# Binder swaps on the oxalate:formate antiporter

## The target and its site

The target was a protein from Bacillaceae annotated as an oxalate:formate antiporter; the sequence may cover only one domain of it.

Target sequence: MAGIDSIKEIIYIYGDNHNHCFITSGINYKEFVQGLPFPLQNILLLKHDIQWSEFNLNSSFYYVEREDINKFILENSEHEDLCWVDFEELADLDELEPKEIAELLYLAHKKEPLQKSFIPRLNNSFAYMNISDGMYQKVYYKRTNDFIFMLCNVISYKITQLQRRSLNIFNRSKQINPINIKLMLTLYPLMEDGLIIDLSERVENRKVIEIPIFRVDFYSGVDEILENVEEYKELTNHFANLTYSKKDDVWSVVQV

The site combined a strand, Ser60 to Val64, with nearby helices. Acidic residues (Glu65, Asp68, Glu75, Asp94, Glu95) lay around its strand side, while Pro98, Lys99, Ala102, Tyr106 and Lys110 lined a helical side.

The binder was a 64-residue minibinder.

Starting binder: MEDDDRSFKGFREINFLKKQLETLKEFKEFLEEELRSSDSDDPEEIKKIIEFLSELIKELEKEL

Structure prediction before any mutation:
Amino acid sequence: MAGIDSIKEIIYIYGDNHNHCFITSGINYKEFVQGLPFPLQNILLLKHDIQWSEFNLNSSFYYVEREDINKFILENSEHEDLCWVDFEELADLDELEPKEIAELLYLAHKKEPLQKSFIPRLNNSFAYMNISDGMYQKVYYKRTNDFIFMLCNVISYKITQLQRRSLNIFNRSKQINPINIKLMLTLYPLMEDGLIIDLSERVENRKVIEIPIFRVDFYSGVDEILENVEEYKELTNHFANLTYSKKDDVWSVVQV
Amino acid sequence: MEDDDRSFKGFREINFLKKQLETLKEFKEFLEEELRSSDSDDPEEIKKIIEFLSELIKELEKEL
Repeated sequence: MAGIDSIKEIIYIYGDNHNHCFITSGINYKEFVQGLPFPLQNILLLKHDIQWSEFNLNSSFYYVEREDINKFILENSEHEDLCWVDFEELADLDELEPKEIAELLYLAHKKEPLQKSFIPRLNNSFAYMNISDGMYQKVYYKRTNDFIFMLCNVISYKITQLQRRSLNIFNRSKQINPINIKLMLTLYPLMEDGLIIDLSERVENRKVIEIPIFRVDFYSGVDEILENVEEYKELTNHFANLTYSKKDDVWSVVQV
Repeated sequence: MEDDDRSFKGFREINFLKKQLETLKEFKEFLEEELRSSDSDDPEEIKKIIEFLSELIKELEKEL
């Protein structure tokens, strides 16, 4: 019974790059946080499902301090609805103005910012929301490089976990270099069409690791794409592979 | 999420009571602006929330 944690092998990314937002399936909360280029700071939890008949402003917001984040992740597995923003200092919470608190309440209720998802007083780097009963995650990011860095790390983490489950454990002495951020940035514009990174169909031999990437047509909504992912992969949308050369210890994008 | 059996360990409550009345007024104004924008996804639900907020604000003002 090795490998208690399930590794989702299909990553879907749909980007609204102008608004610094993405919707994803296949990246859970633990993977997102562990992939970040910096330790996650304090988080302000926003109650995701507000019951107006019993509304209480104090019960709509909780926080977790940075030293408790790892414990929070372990104790709040995939069944929790999550909606949060990060923040730098506890004292900043006491300084929030009524309008700023109202903006956070609006974000939690609508899962969209009124004007922006970033509150200068909090200096938050993210707004993270479960949507569709936790089937997808919607994330606003302040800096594109933070999102791209996280994605590179998540892919590398998944490959490492999948290799550890291989029967050939004596060949595990080789570490692969993480995907280069500049390389993943070349795929960033294509995320506006929808991008599937399919680790389940990776080819690994002594020379290479090849991971197929598919571009999804904008025509379909997120729910339809995820319900029909095998059908979309059979269309002529396979345009490239993320390819790791074991000889050169380098990643590349190789068009098909 | 202050549940003794299934509570999130390591999280803390925030006390915004002194700011509640003004916060609710600001939130109500944001929802009213959404109705005026004509792009609201569910205008009937927004109207119900606005009605609730109006009643709650009245009750809170009586306690001042």

Its short strand, around Arg12 to Ile14, ran beside the target's strand; its second helix, from Leu17 onward, covered the helical side, and its third helix added a few contacts. Every structure and every binding effect described here was computed by a model; none was measured. Each mutant was compared with the baseline, the best design so far.

## R12E with I14R

The mutant carrying R12E and I14R was expected to be a much weaker binder, so the baseline stayed. In the baseline, Arg12 formed a salt bridge with the target's Glu65 and paired backbone to backbone with Tyr63, while Ile14 packed against Phe61, Tyr62, Tyr63 and Leu93. Neither new side chain kept a steady contact, and the pose shifted. Glutamate probably suited a place beside Glu65 poorly because like charges repel.

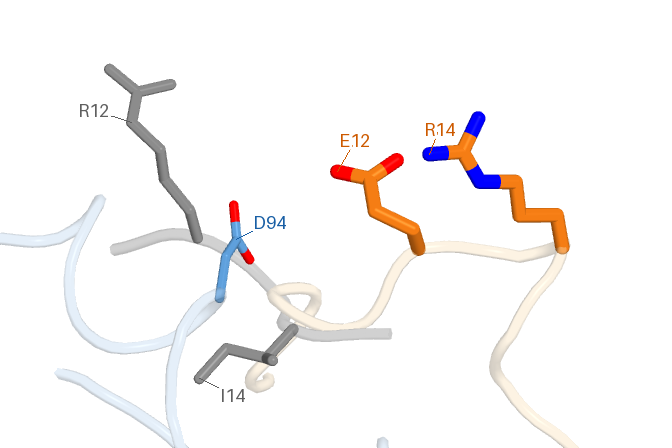
Close-up of R12E and I14R, with the old side chains in gray, the new ones in orange and the target's Asp94 in blue; the old binder is laid onto the new pose. These views use one predicted model apiece and draw its polar contacts as dashes; the text follows the consensus of the predictions, so the two can differ.

## R12E with I14W

With R12E now joined by I14W, predicted affinity fell, and the baseline was kept. Trp14 still packed on Tyr63 and Leu93 and reached Asp94, but contact with Phe61 and Tyr62 was gone. Glu12 had only a marginal contact with Asn58. The pose moved again, and the lost Arg12–Glu65 salt bridge is a likely contributor, though the pair cannot be separated.

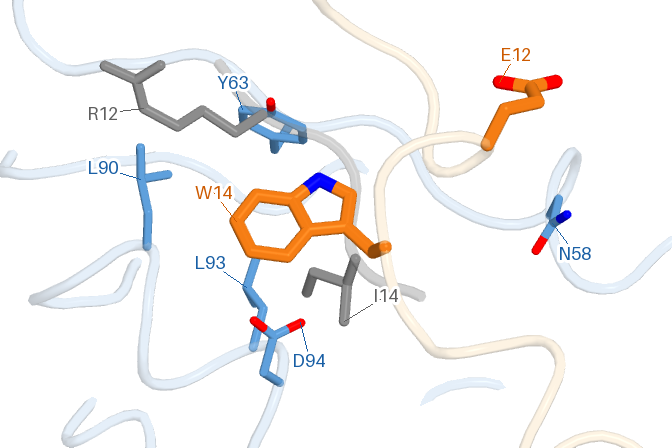
Close-up of R12E and I14W, with the target's Asn58, Tyr63, Leu90, Leu93 and Asp94; the old binder is laid onto the new pose.

## T23A with E26Y

The mutant with T23A and E26Y was expected to be a stronger binder, and it became the new baseline. Both positions sat on the second helix. Ala23 kept Pro98 and Ile101 but gave up Leu57 and Ala102. Tyr26 held the Lys99 contact that Glu26 had made and added Pro98, where an aromatic ring plausibly offers more packing surface than a carboxylate. Nearby, the binder's Lys19 gained Pro98 and Phe27 gained Ala102. Which swap mattered more is unknown.

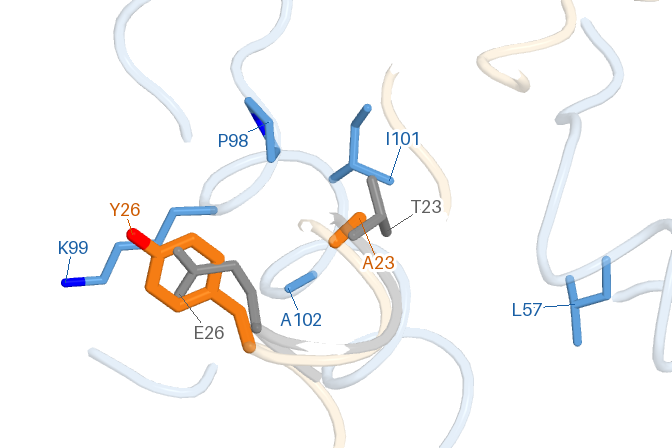
Close-up of T23A and E26Y, with the target's Leu57, Pro98, Lys99, Ile101 and Ala102.

## F16R with K47R

For F16R together with K47R, predicted affinity fell, and the swaps were dropped. In the new baseline, Phe16 paired backbone to backbone with Ser59 and packed on Ser59, Ser60, Phe61 and Ile101. Arg16 held none of this. Residue 47 had no steady contact before or after, so the trouble more likely lay at position 16, where a charged side chain replaced a greasy ring.

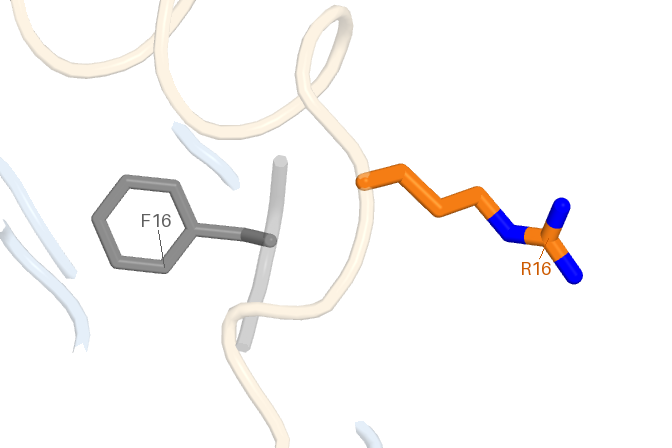
Close-up of F16R, with the old binder laid onto the new pose; no target residue is close enough to be drawn.

## F16Y with F30Q

Combining F16Y and F30Q gave a mutant expected to be a much weaker binder; the baseline stood. Tyr16 lost every steady contact of Phe16, although it differs only by a hydroxyl. Phe30 had packed on Lys99, Ala102, Glu103, Tyr106 and Leu114, of which Gln30 kept only Leu114. Both changes added polarity at greasy positions, a plausible cost that cannot be divided between them.

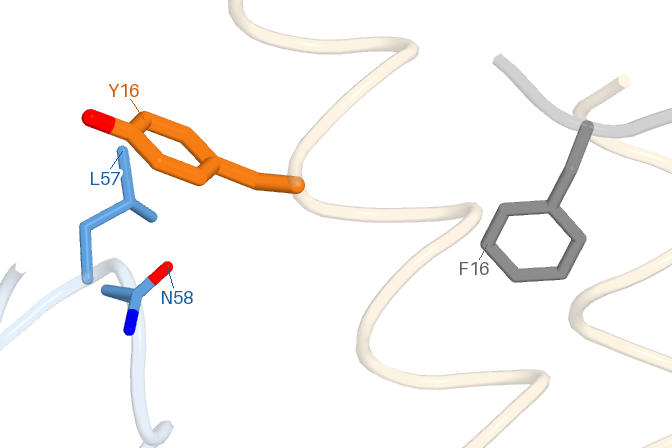
Close-up of F16Y, with the target's Leu57 and Asn58; the old binder is laid onto the new pose.

## F8H with F16V

Predicted affinity dropped steeply in the mutant bearing F8H and F16V, which was not carried forward. Phe8, in the loop before the binder's strand, had packed on Val64, Lys71, Phe72 and Glu75; His8 had only a slight contact with Tyr63. Val16 made no steady contact, and Arg12 lost its backbone pairing with Tyr63. Smaller or more polar side chains probably filled these two places poorly.

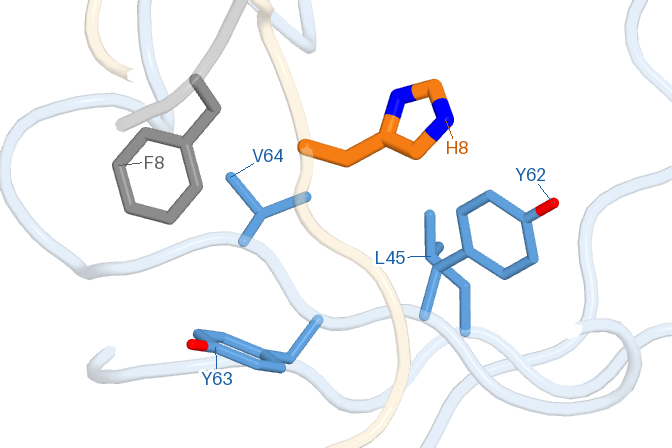
Close-up of F8H, with the target's Leu45, Tyr62, Tyr63 and Val64; the old binder is laid onto the new pose.

## S7G with I14R

The S7G and I14R mutant was expected to be a weaker binder, leaving the baseline unchanged. Ser7 had only grazed Glu75, and Gly7 made similarly slight contacts along the strand. Ile14, by contrast, had paired through its backbone with Phe61 and packed on Phe61, Tyr63 and Leu93, all lost with Arg14. A charged side chain likely fits this greasy patch badly, though S7G was never tested apart from it.

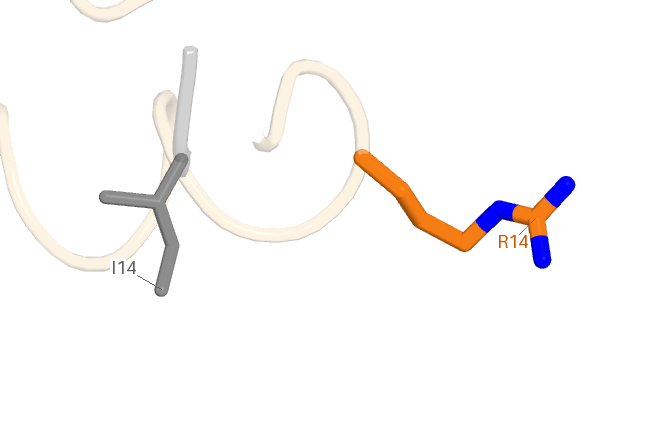
Close-up of I14R, with the old binder laid onto the new pose; no target residue is close enough to be drawn.

## D5I with F16H

When D5I and F16H were made together, predicted affinity fell, and the baseline remained. Ile5 gained packing on Tyr62, where Asp5 had only grazed His79. His16 kept nothing of Phe16's contacts, and Phe8 lost Val64, Lys71 and Phe72 as the pose shifted. The gain at position 5 evidently did not make up for these losses; histidine's polarity may have been one cause.

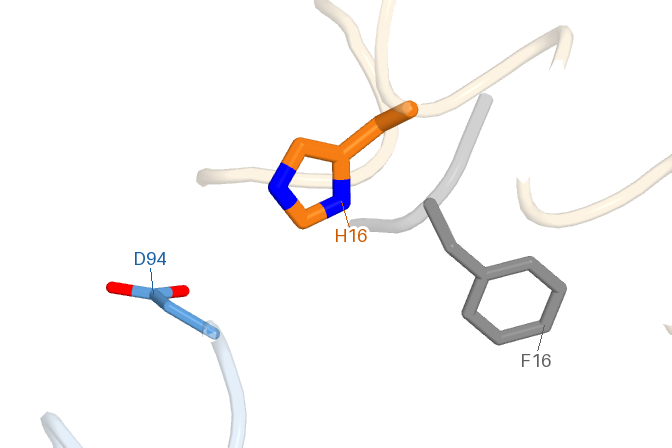
Close-up of F16H, with the target's Asp94; the old binder is laid onto the new pose.

## F8W with K19Y

The mutant with F8W and K19Y was expected to be a weaker binder and was set aside. Trp8 kept Phe72 but lost Val64, Lys71 and Glu75, perhaps because its larger ring did not fit the same space. On the second helix, the Lys19 side chain had hydrogen-bonded to the backbone of Asp94 and Leu96; Tyr19 lost those bonds and Ile101, keeping Pro98. Either swap could be responsible.

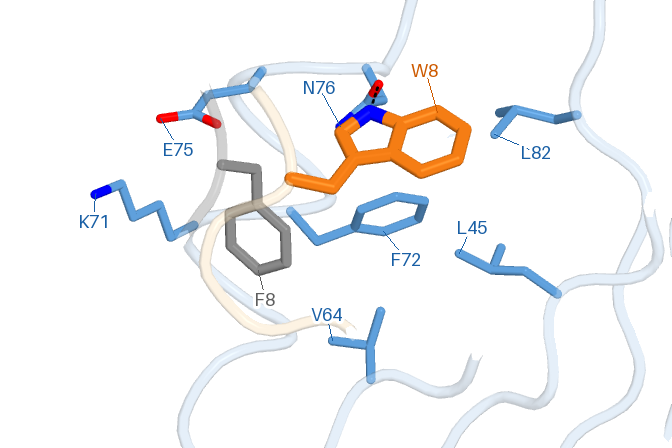
Close-up of F8W, with the target's Leu45, Val64, Lys71, Phe72, Glu75, Asn76 and Leu82.

## F11Y with A23F

F11Y and A23F together brought a large fall in predicted affinity, so neither was kept. Phe11 had packed on Leu45 and Tyr62, and Ala23 on Pro98 and Ile101. The model did not settle on a trustworthy pose for the mutant, so its new contacts cannot be read. Phenylalanine's bulk may have been too much for the close packing at position 23, but this remains a guess.

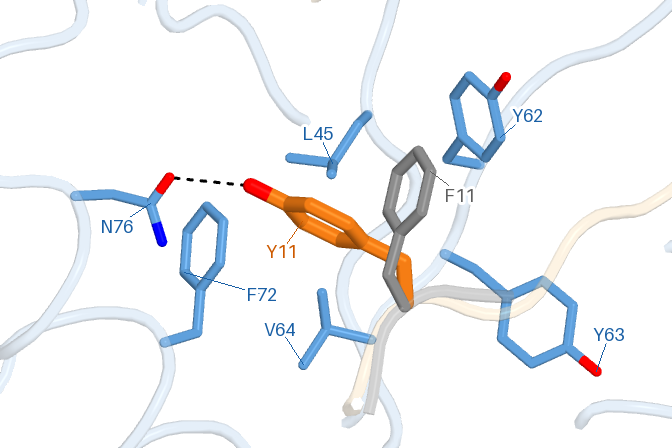
Close-up of F11Y, with the target's Leu45, Tyr62, Tyr63, Val64, Phe72 and Asn76.

## G10T with R12E

The mutant combining G10T and R12E was expected to be a far weaker binder; the baseline held. Thr10 gained packing on Tyr62, whereas Gly10 had made only slight contacts with Tyr63 and Asp68. Glu12 again lost the salt bridge with Glu65 and the backbone pairing with Tyr63, and Phe8 came away from Val64, Lys71 and Phe72. Charge reversal beside Glu65 is a reasonable partial explanation.

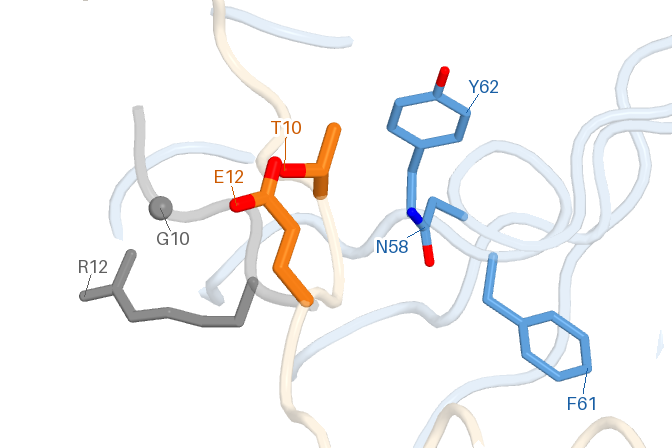
Close-up of G10T and R12E, with the target's Asn58, Phe61 and Tyr62; the old binder is laid onto the new pose.

## D5F with E34G

With D5F and E34G in place, predicted affinity fell, and the baseline was retained. Phe5 picked up Leu45, Phe72, His79 and Leu82. At the far end of the second helix, however, Glu34 had hydrogen-bonded to Tyr106 and formed a salt bridge with Lys110; Gly34, with no side chain, could do neither. That loss may have outweighed the new packing.

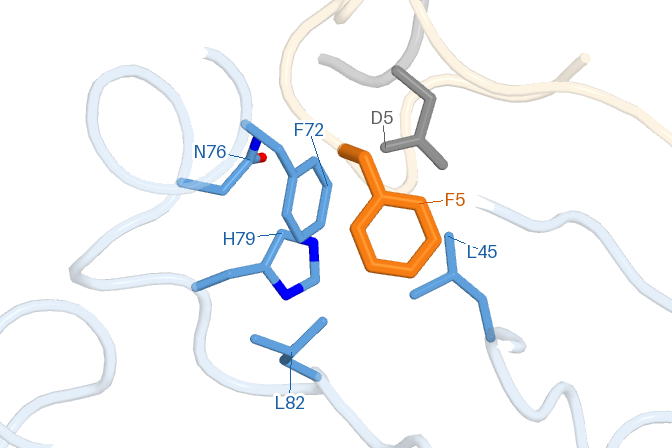
Close-up of D5F, with the target's Leu45, Phe72, Asn76, His79 and Leu82.

## L17I with Q20R

The mutant carrying L17I and Q20R was expected to be a stronger binder and became the baseline. Ile17 packed on Ser59, which Leu17 had only brushed. Gln20 had packed on Ser59 alone; Arg20 also packed on Phe55, and its side chain hydrogen-bonded to Ser59 and to the backbone of Asn56. Arginine's longer, polar side chain plausibly helped. The binder's Asn15 and Phe52 gained contacts too, so credit stays shared.

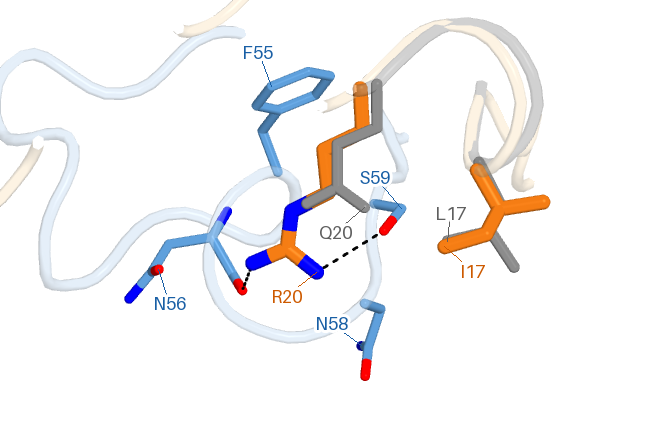
Close-up of L17I and Q20R, with the target's Phe55, Asn56, Asn58 and Ser59.

## I14R with F16R

Joining I14R to F16R caused a large drop in predicted affinity, and the baseline was unchanged. Ile14 had packed on Phe61, Tyr63, Leu93 and Asp94, and Phe16 on Phe61, Leu93, Leu96 and Ile101. Arg14 found no steady partner; Arg16 packed only on Leu57. Two charged side chains in place of greasy ones probably cost much of the packing here.

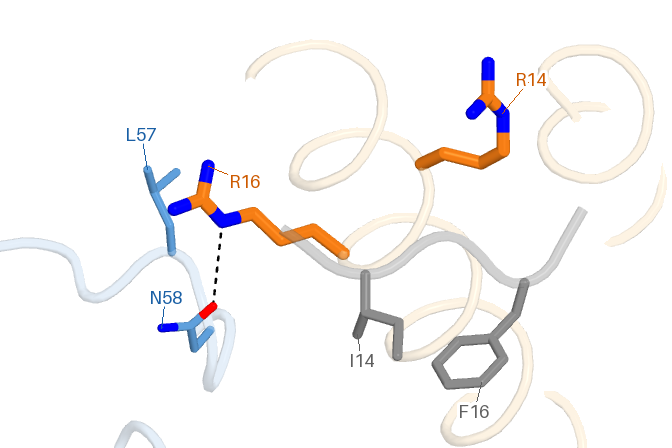
Close-up of I14R and F16R, with the target's Leu57 and Asn58; the old binder is laid onto the new pose.

## F16A with F52Y

F16A plus F52Y yielded a mutant expected to be a much weaker binder, and the baseline stayed. Ala16 kept no steady contact, probably because it is too small to replace the ring. On the third helix, Phe52 had packed on Ile50, Gln51 and Asn56, while Tyr52 only grazed Gln51. Arg12 also lost Tyr63 as the pose shifted, so the damage cannot be assigned to one swap.

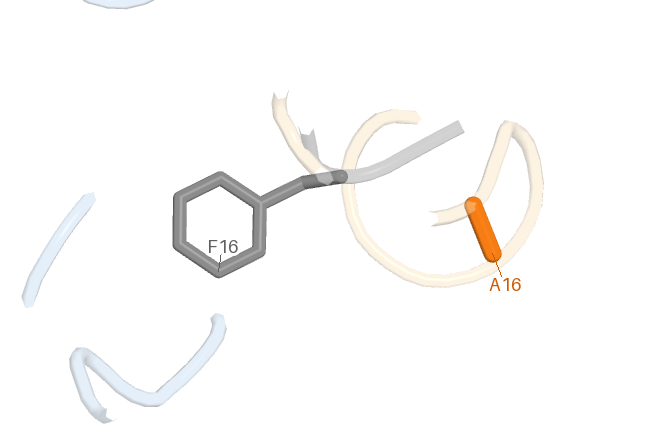
Close-up of F16A, with the old binder laid onto the new pose; no target residue is close enough to be drawn.

## E13K with L31Y

For the mutant with E13K and L31Y, predicted affinity fell, and the baseline was kept. Glu13 had hydrogen-bonded to Ser60 and packed on Ser60 and Tyr62; Lys13 kept only Tyr62. Tyr31 retained Tyr106 and His109, added Lys110 and gained a hydrogen bond to His109. The lost Ser60 bond may therefore have mattered more than the gains at position 31.

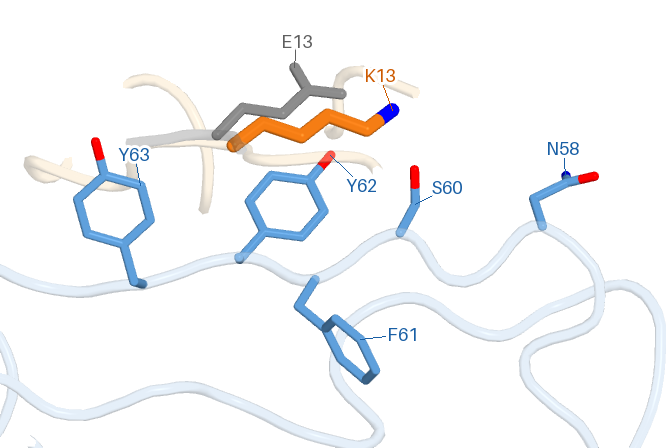
Close-up of E13K, with the target's Asn58, Ser60, Phe61, Tyr62 and Tyr63.

## Y26Q with L53M

The Y26Q and L53M mutant was expected to be a far weaker binder, and it was not carried forward. Gln26 kept Lys99 and gained Ala102 but lost Pro98, perhaps because it lacks an aromatic ring. Met53 gained Leu57. Arg20 exchanged its hydrogen bond to the Asn56 backbone for one to that of Leu57. These modest contact changes do not fully explain so large a drop.

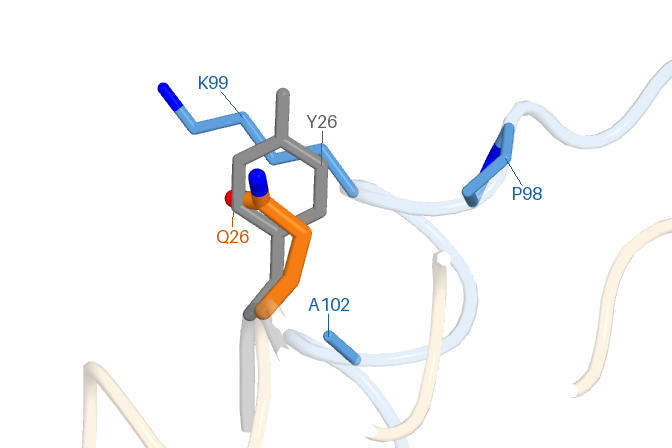
Close-up of Y26Q, with the target's Pro98, Lys99 and Ala102.

## The best design

The overall best was the L17I and Q20R mutant, which also carried T23A and E26Y. It was expected to be a far stronger binder than the starting design.

Best binder: MEDDDRSFKGFREINFIKKRLEALKYFKEFLEEELRSSDSDDPEEIKKIIEFLSELIKELEKEL

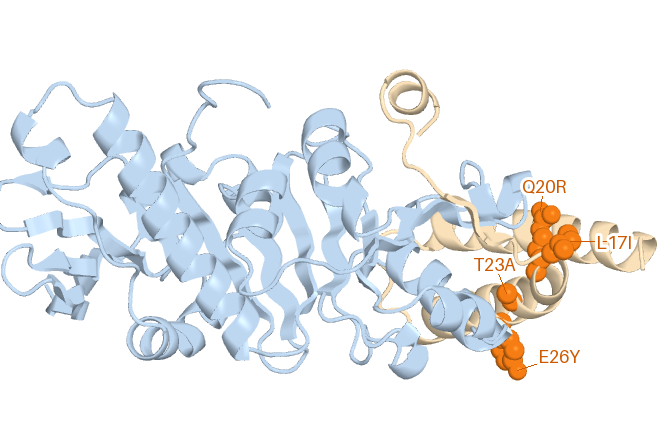
The whole final complex, with the target in pale blue, the binder in pale orange and the side chains that differ from the start as orange spheres.

## What this target wants from a binder

The predictions favored a greasy anchor on the strand side. Phe16 was the clearest case: arginine, tyrosine, valine, histidine and alanine all fared worse there, though always beside another swap. Phe8 and Ile14 also looked best left alone, since histidine or tryptophan at 8 and arginine or tryptophan at 14 came with losses.

Charge had to match its surroundings. Arg12 suited Glu65, and every mutant with glutamate there was predicted to be weaker. Glu34 suited Lys110, and Lys19 and Glu13 were worth keeping for their hydrogen bonds, with the doubt that paired swaps leave.

Along the second helix, the predictions favored a small residue at 23, an aromatic one at 26 facing Pro98 and Lys99, and a long polar one at 20 reaching Ser59 and the Asn56 backbone. The things to avoid were charge or added polarity in the greasy contacts, bulk at 23 and acid beside Glu65. Asp41, close to the target's Glu112, was an untested like-charge pairing that might merit attention.